Engineer: The target is an archaeal adenosylmethionine decarboxylase. The site is a face of its beta sheet, with the adjoining loops.

Target sequence: MNEAHGKHVYVDYVGFQPNQRSQDGRWILKILQNAVNKCGIREVHSHVEIFDGKHSPPGFAAVVLIDESHVSAHCYSDRGWLAIDAFTCGGHDPENIVDIIHEHLVSSSPNIIQMRRDTVNRFLHTRGIGTDEDRDSNQ

Starting minibinder, 65 residues: VSDSDLTPEERAAIRRALIVAEALSSLGALPPENRSPEFRDFLYEQMGEIQRELLRLEEEREARQ

Co-folded model of the target and the binder:
């Protein structure tokens, strides 16, 4: 069967307030985990890596792994940038996960601004094998 | 979540998952026409392998209890 049924939502935020640097990443991880749980999705594993700013820009990277899917956050704390990704396959809705995350972010960080939200279907990955070769017939 | 509960193999797999997630996030920041479908598919396949590896490692760790 084709594997072209996944969906990926990207959200970019500015204005994230990083006053609790070492705890900001853990706080965001909990928000991701809560959103996954509220959508009825079982977490497989989760982790956050915190960057203290001594050898790299301060920030964090967090991930929640779910069955054949994931939700992640990446932050550059000094710039107030936060990138959220939610990818799911099957019957789960990554837009619902992102909506729940958004509500928590707005209540926790009132200056946050969503700069972009975009959704991409994964079925293009199946077409890339056969369809792109057909299109190569153009000069 | 406490790193003291993870084996070295689990920790390494999770760090690879973070790298793959960051790459997927960066790819999504590009205009849709500039997002390589082949590279995206490779990254999703890598994430799936990591998830299966973590599940297997967790089962092995729990079996030792």
């Amino acid at each position: 069967m084709n594997e072209a049924h996944g969906k990926h939502v990207y959200v970019d935020y500015v204005g994230f307030q990083p006053n609790q640097r070492s705890q900001d990443g853990r706080w965001i991880l909990k928000i991701l985990q809560n959103a996954v749980n509220k959508c009825g999705i079982r977490e497989v594993h989760s982790h956050v890596e915190i960057f203290d700013g001594k050898h790299s820009p301060p920030g964090f990277a967090a991930v929640v792994l779910i069955d054949e899917s994931h939700v992640s956050a990446h932050c550059y704390s000094d710039r107030g940038w936060l990138a959220i990704d939610a990818f799911t396959c099957g019957g789960h809705d990554p837009e619902n996960i992102v909506d729940i995350i958004h509500e928590h972010l707005v209540s926790s960080s009132p200056n946050i601004i969503q700069m972009r939200r975009d959704t991409v279907n994964r079925f293009l990955h199946t077409r890339g094998i056969g369809t792109d070769e057909d299109r190569d017939s153009n000069q | 979540v406490s790193d003291s509960d993870l084996t070295p193999e689990e920790r390494a797999a999770i760090r690879r998952a973070l790298i793959v997630a960051e790459a997927l996030s960066s790819l999504g920041a590009l205009p849709p026409e500039n997002r390589s479908p082949e590279f995206r598919d490779f990254l999703y396949e890598q994430m799936g392998e990591i998830q299966r590896e973590l599940l297997r490692l967790e089962e092995e760790r729990e079996a030792r209890q």

Analyst: Every structure and binding outcome discussed here is computed, not measured. The starting binder has two main helices and no reliably predicted position on the target.

Engineer: With valine in place of Asp3, valine in place of Leu18 and methionine in place of Gln51, does the binder bind more or less avidly?

Analyst: Less avidly, the predictions suggest. These mutations span the opening loop and both helices, but neither version docks convincingly, so contacts cannot explain the loss. The starting design stays.

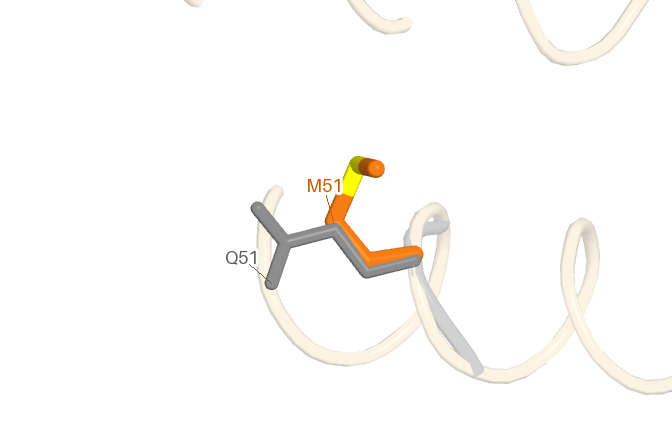
Methionine in place of Gln51, with the old binder overlaid on the new pose; old side chains are gray, new ones orange and target residues blue, though none is close enough here. In every panel, a dashed line is a polar contact in that particular model; the discussion ignores those that don't recur across predictions.

Engineer: Would leucine in place of Ala13, in the first helix, outcompete the starting design?

Analyst: Yes, it is predicted to, and it becomes the best design so far. The binder now takes a definite position, yet its Leu13 makes no consistent target contact. Any benefit is probably indirect, perhaps through the binder's fold.

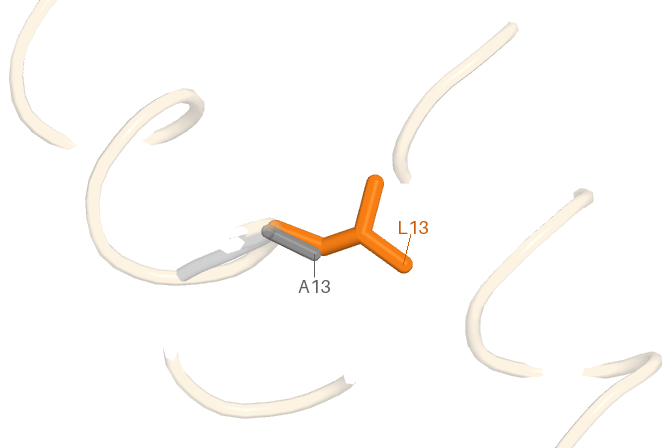
Leucine in place of Ala13, with no target residue near enough to draw.

Engineer: In the second helix, binder Tyr44 hydrogen-bonds to target His8 and rests against His8, Phe87 and Arg122. Explain what proline in place of Tyr44 does.

Analyst: It impairs predicted binding and is dropped. The binder's placement becomes uncertain. Proline removes the ring and hydroxyl and tends to break helices; either effect could be responsible.

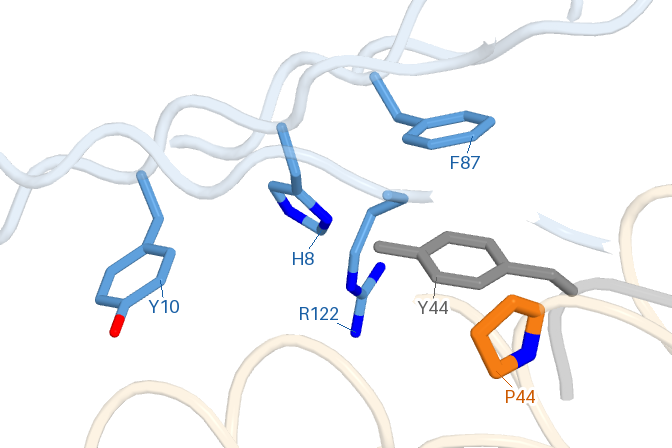
Proline in place of Tyr44, beside target His8, Tyr10, Phe87 and Arg122.

Engineer: Take glutamate in place of Asp3, serine in place of Ile14 and arginine in place of Leu55. The old residues respectively graze target Ser46, lie against His45 and His47, and touch Val44. Is binding more or less avid?

Analyst: More avid, as modelled, and all three carry forward. Binder Glu3 hydrogen-bonds to target His47 and the Val48 backbone, and binder Ser14 to target His45. Binder Arg55 forms a salt bridge with target Asp67, though it also nears positive Arg42. Polar partners seem to suit this region, but no single mutation can be credited.

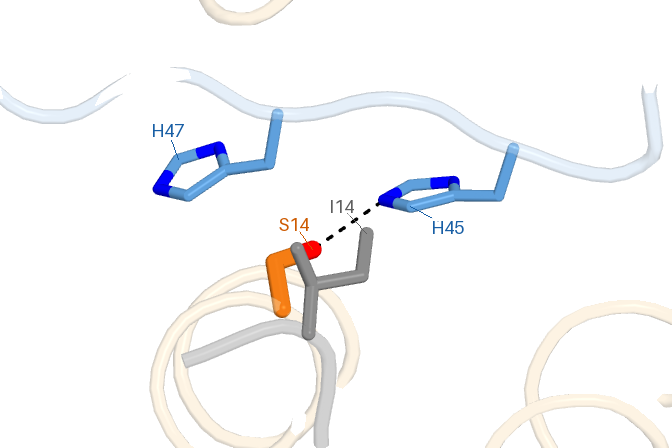
Serine in place of Ile14, beside target His45 and His47.

Engineer: Binder Arg35, in the connecting loop, sits near the similarly charged target Arg116. Would glutamate in place of Arg35 outcompete the best design so far?

Analyst: No, it is expected to lose, so arginine stays. Binder Glu35 gains a salt bridge with target Arg122, and binder Arg40 a hydrogen bond to target Tyr10. Both look favorable, leaving the loss unexplained.

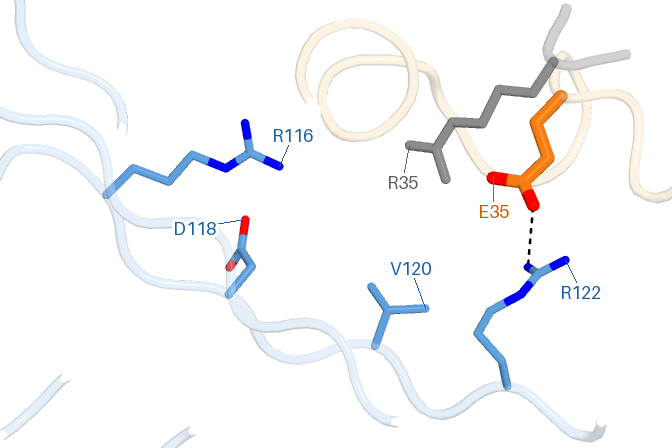
Glutamate in place of Arg35, beside target Arg116, Asp118, Val120 and Arg122.

Engineer: Explain the effect of methionine in place of Glu3, threonine in place of Ser14 and tyrosine in place of Arg15. The first two currently hydrogen-bond to target His47, Val48 and His45, while the arginine pairs with target Glu49.

Analyst: Predicted binding suffers greatly, and the design is discarded. No dependable docking remains. Disturbing several polar links together is a plausible cause, though their shares are unknown.

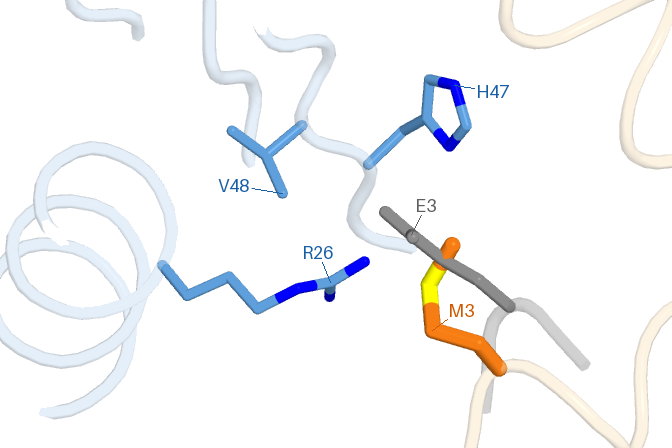
Methionine in place of Glu3, overlaid on the earlier pose, with target Arg26, His47 and Val48.

Engineer: Binder Arg40, in the second helix, lies near target Arg122. With glutamine in place of Arg40, is binding more or less avid?

Analyst: More avid, by prediction, making this the best design so far. The glutamine only brushes target Tyr10 and Arg122, while binder Gln51 gains contact with target Ile66. A neutral side chain probably relieves repulsion between the positive charges.

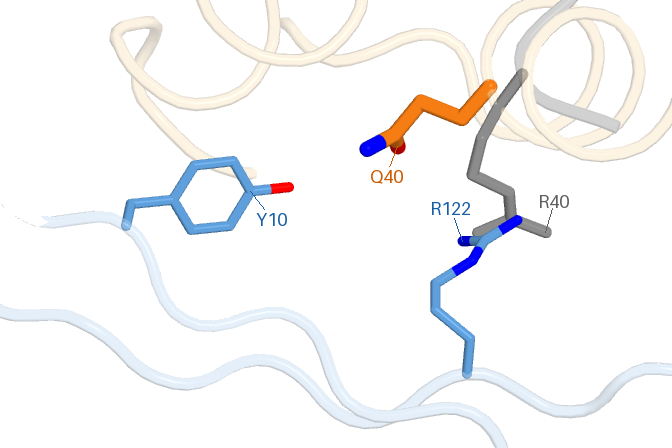
Glutamine in place of Arg40, beside target Tyr10 and Arg122.

Engineer: Consider glutamate in place of Pro31, arginine in place of Gln51 and glycine in place of Leu54. The loop proline has no lasting target contact, the glutamine meets target Val44, Leu65 and Ile66, and the leucine meets His45. Would this outcompete the best design so far?

Analyst: No, it is predicted to lose heavily and is set aside. Binder Arg51 shifts to target Glu68 and Ser69, and binder Gly54 just skims target Val44. Binder Leu13 reaches target His45, but binder Leu6, Met47 and Arg52 lose contacts. Glycine may loosen the second helix, although the mutations are confounded.

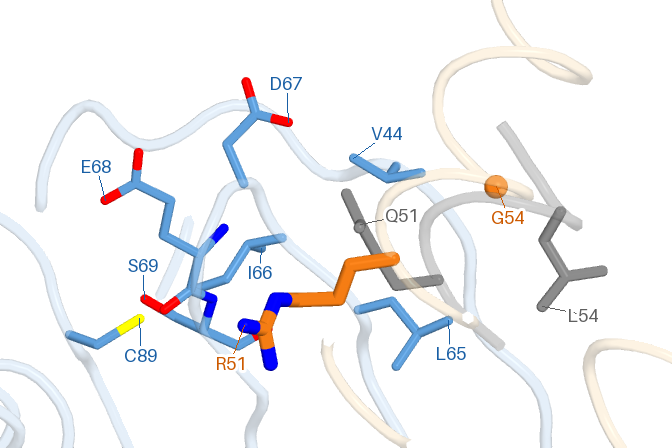
Arginine in place of Gln51 and glycine in place of Leu54, with target residues including Val44, Leu65, Glu68 and Ser69.

Engineer: Explain what tyrosine in place of Leu6 and glutamate in place of Tyr44 do. The loop leucine touches target His45; the old tyrosine engages target His8, Phe87 and Arg122.

Analyst: They sharply impair modelled binding, and the pair is rejected. The binder has no settled position. Losing the aromatic ring is a reasonable suspicion, but this design cannot separate the mutations.

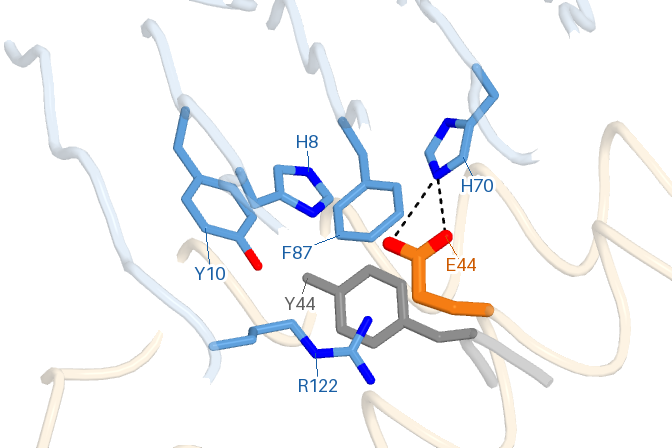
Glutamate in place of Tyr44, with target residues including His8, Phe87 and Arg122.

Engineer: With only arginine in place of Gln51, which touches target Val44, Leu65 and Ile66, is binding more or less avid?

Analyst: Apparently neither; predicted binding is about the same, so glutamine stays. Arginine still touches target Val44 and Leu65 and reaches Asp67 and Glu68, perhaps offsetting contacts lost by binder Leu6, Ala17 and Arg52. The earlier heavy loss with this arginine therefore probably involves the mutations at binder position 31, 54 or both.

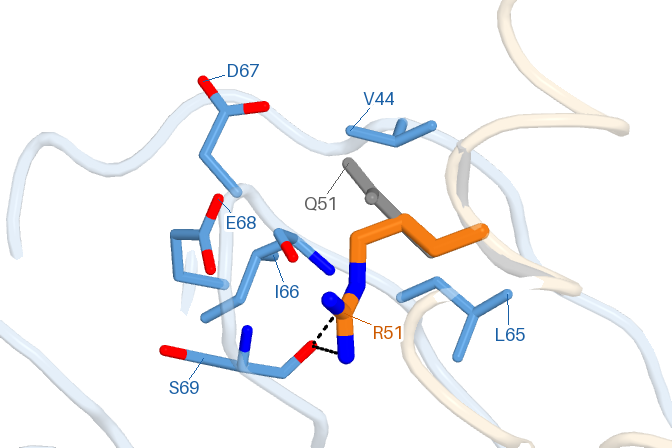
Arginine in place of Gln51, with target residues including Val44, Leu65, Asp67 and Glu68.

Engineer: Take isoleucine in place of Leu18, leucine in place of Gln51 and lysine in place of Glu58. The old leucine covers target His47, Ala61, Ala62 and Val63, the glutamine meets Val44, Leu65 and Ile66, and the glutamate grazes Val44. Would this outcompete the best design so far?

Analyst: Yes, the predictions suggest so, and all three are kept. Isoleucine covers the same patch, while leucine keeps the glutamine's partners and adds target Asp67. Lysine approaches positive target Arg42, and binder Ala17 eases off target Leu65. A better hydrophobic fit may outweigh those drawbacks, though no mutation is isolated.

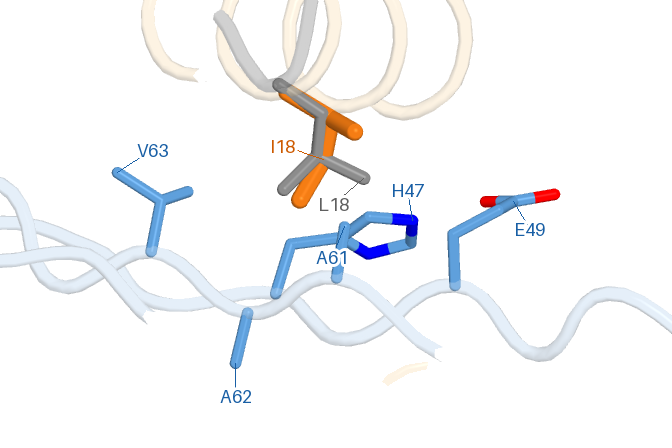
Isoleucine in place of Leu18, beside target His47, Glu49, Ala61, Ala62 and Val63.

Engineer: Explain what glutamate in place of Tyr44 does alone, given the tyrosine's contacts with target His8, Phe87 and Arg122.

Analyst: It severely impairs computed binding, so tyrosine stays. Glutamate hydrogen-bonds to target His70 and still touches Phe87, but loses His8 and Arg122. A shorter, charged side chain apparently cannot replace the ring and its hydroxyl.

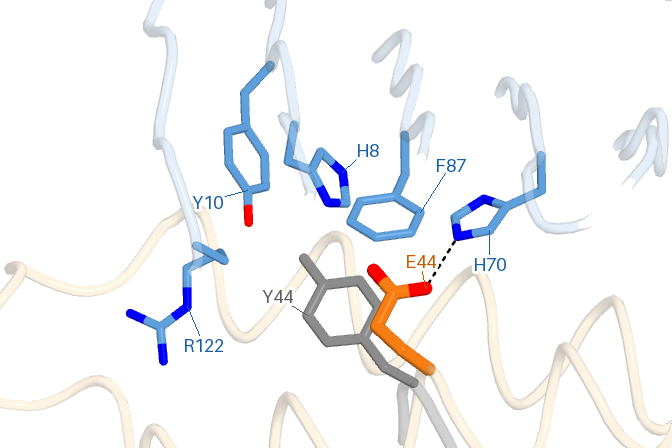
Glutamate in place of Tyr44, with target residues including His8, His70 and Phe87.

Engineer: Consider leucine in place of Glu3, glutamine in place of Ile18 and histidine in place of Ala21. The glutamate now pairs with target Arg26, the isoleucine covers the patch around Val63, and the alanine lightly touches Val63, His70 and Ser72. Is binding more or less avid?

Analyst: Far less avid, as predicted, and none is retained. The docking becomes unreliable. Burying a polar glutamine, crowding the alanine's space or losing the salt bridge could each contribute.

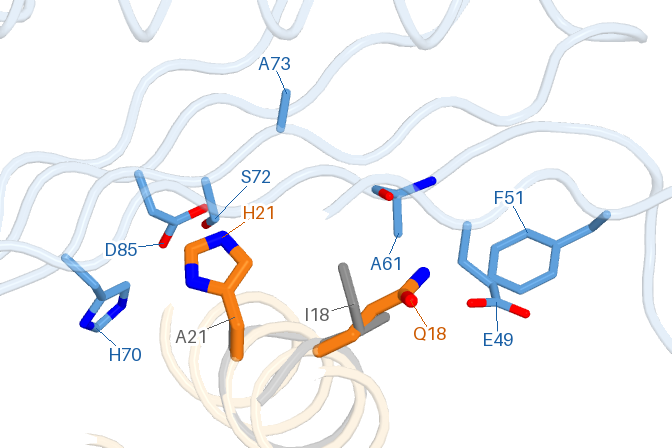
Glutamine in place of Ile18 and histidine in place of Ala21, overlaid on the earlier pose, with target residues including Ala61, His70 and Ser72.

Engineer: Take histidine in place of Ser14, asparagine in place of Ser25 and tryptophan in place of Tyr44. The old residues hydrogen-bond to target His45, Asp85 and His8, respectively. Would this outcompete the best design so far?

Analyst: No, it is expected to lose by a wide margin and is dropped. No trustworthy arrangement emerges. Every replacement is larger, so crowding may disrupt those hydrogen bonds, but blame cannot be assigned individually.

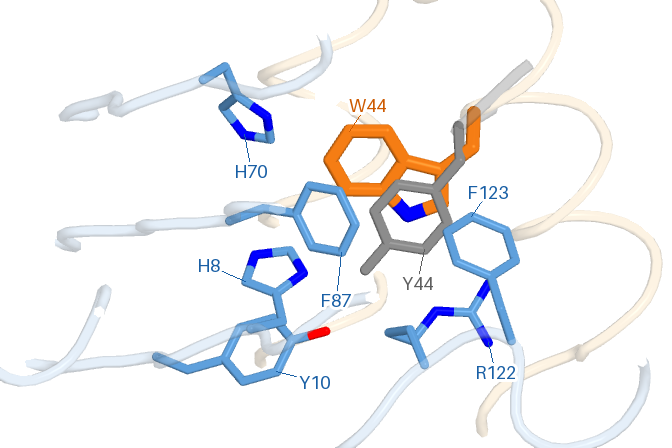
Tryptophan in place of Tyr44, with target residues including His8, Phe87 and Arg122.

Engineer: Explain what tyrosine in place of Glu3 and leucine in place of Ala17 do. The glutamate pairs with target Arg26, and the first-helix alanine just reaches target Val63 and Leu65.

Analyst: They impair predicted binding, and neither is kept. Tyrosine leans on target His47, and leucine settles against Val63 and Leu65. However, the Arg26 salt bridge disappears, as does the one between binder Arg15 and target Glu49. The added packing may not repay those losses.

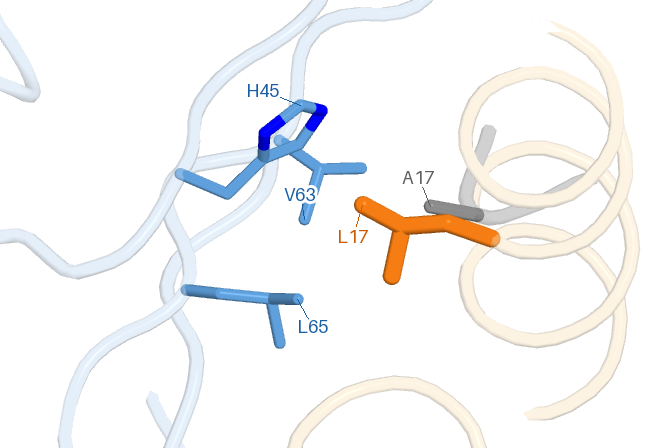
Leucine in place of Ala17, beside target His45, Val63 and Leu65.

Engineer: Binder Leu6 touches target His45, and binder Glu22, in the first helix, touches target His74. With tyrosine in place of Leu6 and lysine in place of Glu22, is binding more or less avid?

Analyst: More avid, the modelling suggests, and both carry forward. Each keeps its partner. The tyrosine adds a hydrogen bond to the backbone of target Ser46, and the lysine's own backbone bonds to target His74. Binder Glu3 regains its hydrogen bonds to target His47 and Val48. This richer network may explain the pair's gain.

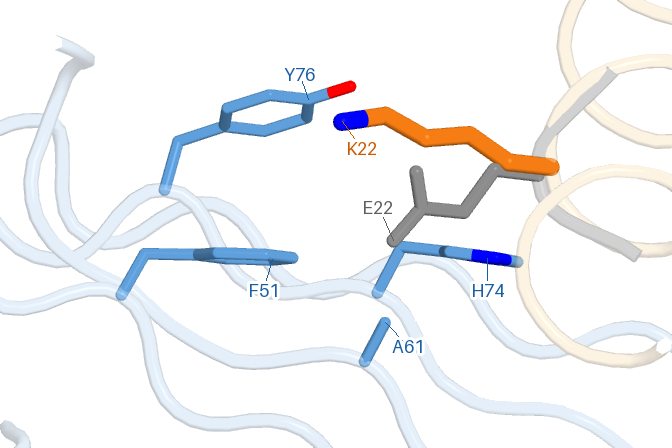
Lysine in place of Glu22, beside target Phe51, Ala61, His74 and Tyr76.

Engineer: Binder Tyr44 hydrogen-bonds to target His8 and lies against Phe87 and Arg122. Would phenylalanine in place of Tyr44 outcompete the best design so far?

Analyst: No, it is predicted to fall far behind, so tyrosine stays. The ring still meets target Phe87 but loses His8 and Arg122. Binder Lys22 also loses its hydrogen bond, and binder Leu51 its contact with target Ile66. Since only a hydroxyl is removed, that group probably helps position the wider interface.

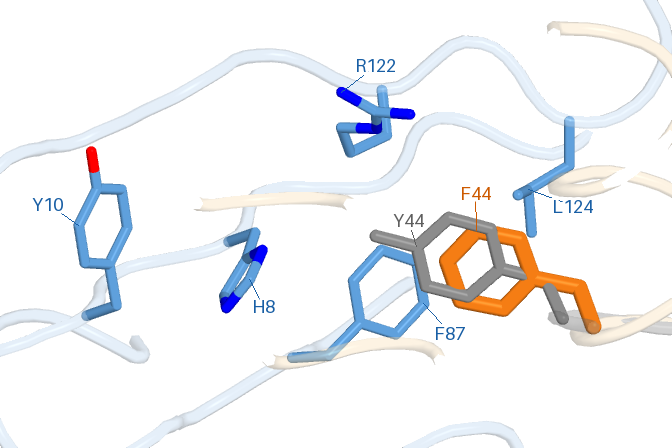
Phenylalanine in place of Tyr44, with target residues including His8, Phe87 and Arg122.

Engineer: Which design is best overall?

Analyst: The one that adds binder Tyr6 and Lys22 to the previously retained Glu3, Leu13, Ser14, Ile18, Gln40, Leu51, Arg55 and Lys58. Its predicted binding is far better than the starting design's, and its interface is confidently modelled.

Final sequence: VSESDYTPEERALSRRAIIVAKALSSLGALPPENRSPEFQDFLYEQMGEILRELRRLKEEREARQ

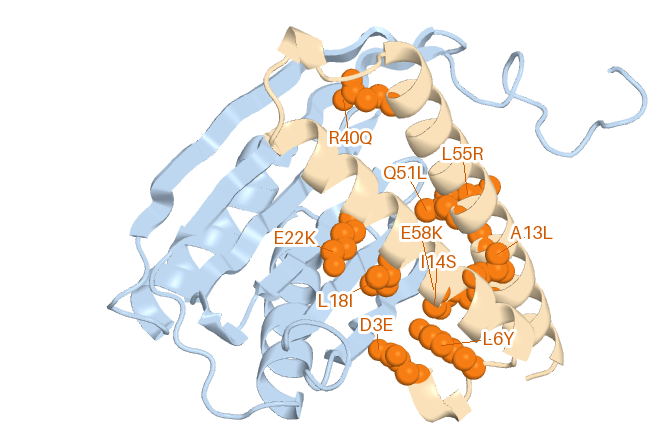
The final complex, with the target pale blue, the binder pale orange and side chains differing from the start as orange spheres.

Engineer: What does this target want from a binder?

Analyst: Most clearly, the predictions favor tyrosine at binder position 44, hydrogen-bonded to target His8 with its ring against Phe87 and Arg122. They also favor hydrophobic side chains at binder positions 18 and 51, over the target patches around Val63 and Leu65, and neutral glutamine at 40 beside target Arg122. Leucine at 13 appears to help indirectly.

Around that core they favor polar partners, though the evidence comes from grouped mutations and modelled contacts. Binder Glu3, Tyr6 and Ser14 hydrogen-bond along the target strand from His45 to Val48, and binder Ser25 bonds to target Asp85. Binder Arg15, Arg52 and Arg55 pair with target Glu49, Glu68 and Asp67.

The predictions disfavor replacing binder Tyr44, even with phenylalanine, as well as combinations that enlarge Ser14, put glutamine at 18 or put glycine at 54. They also disfavor glutamate at 35, despite its new salt bridge.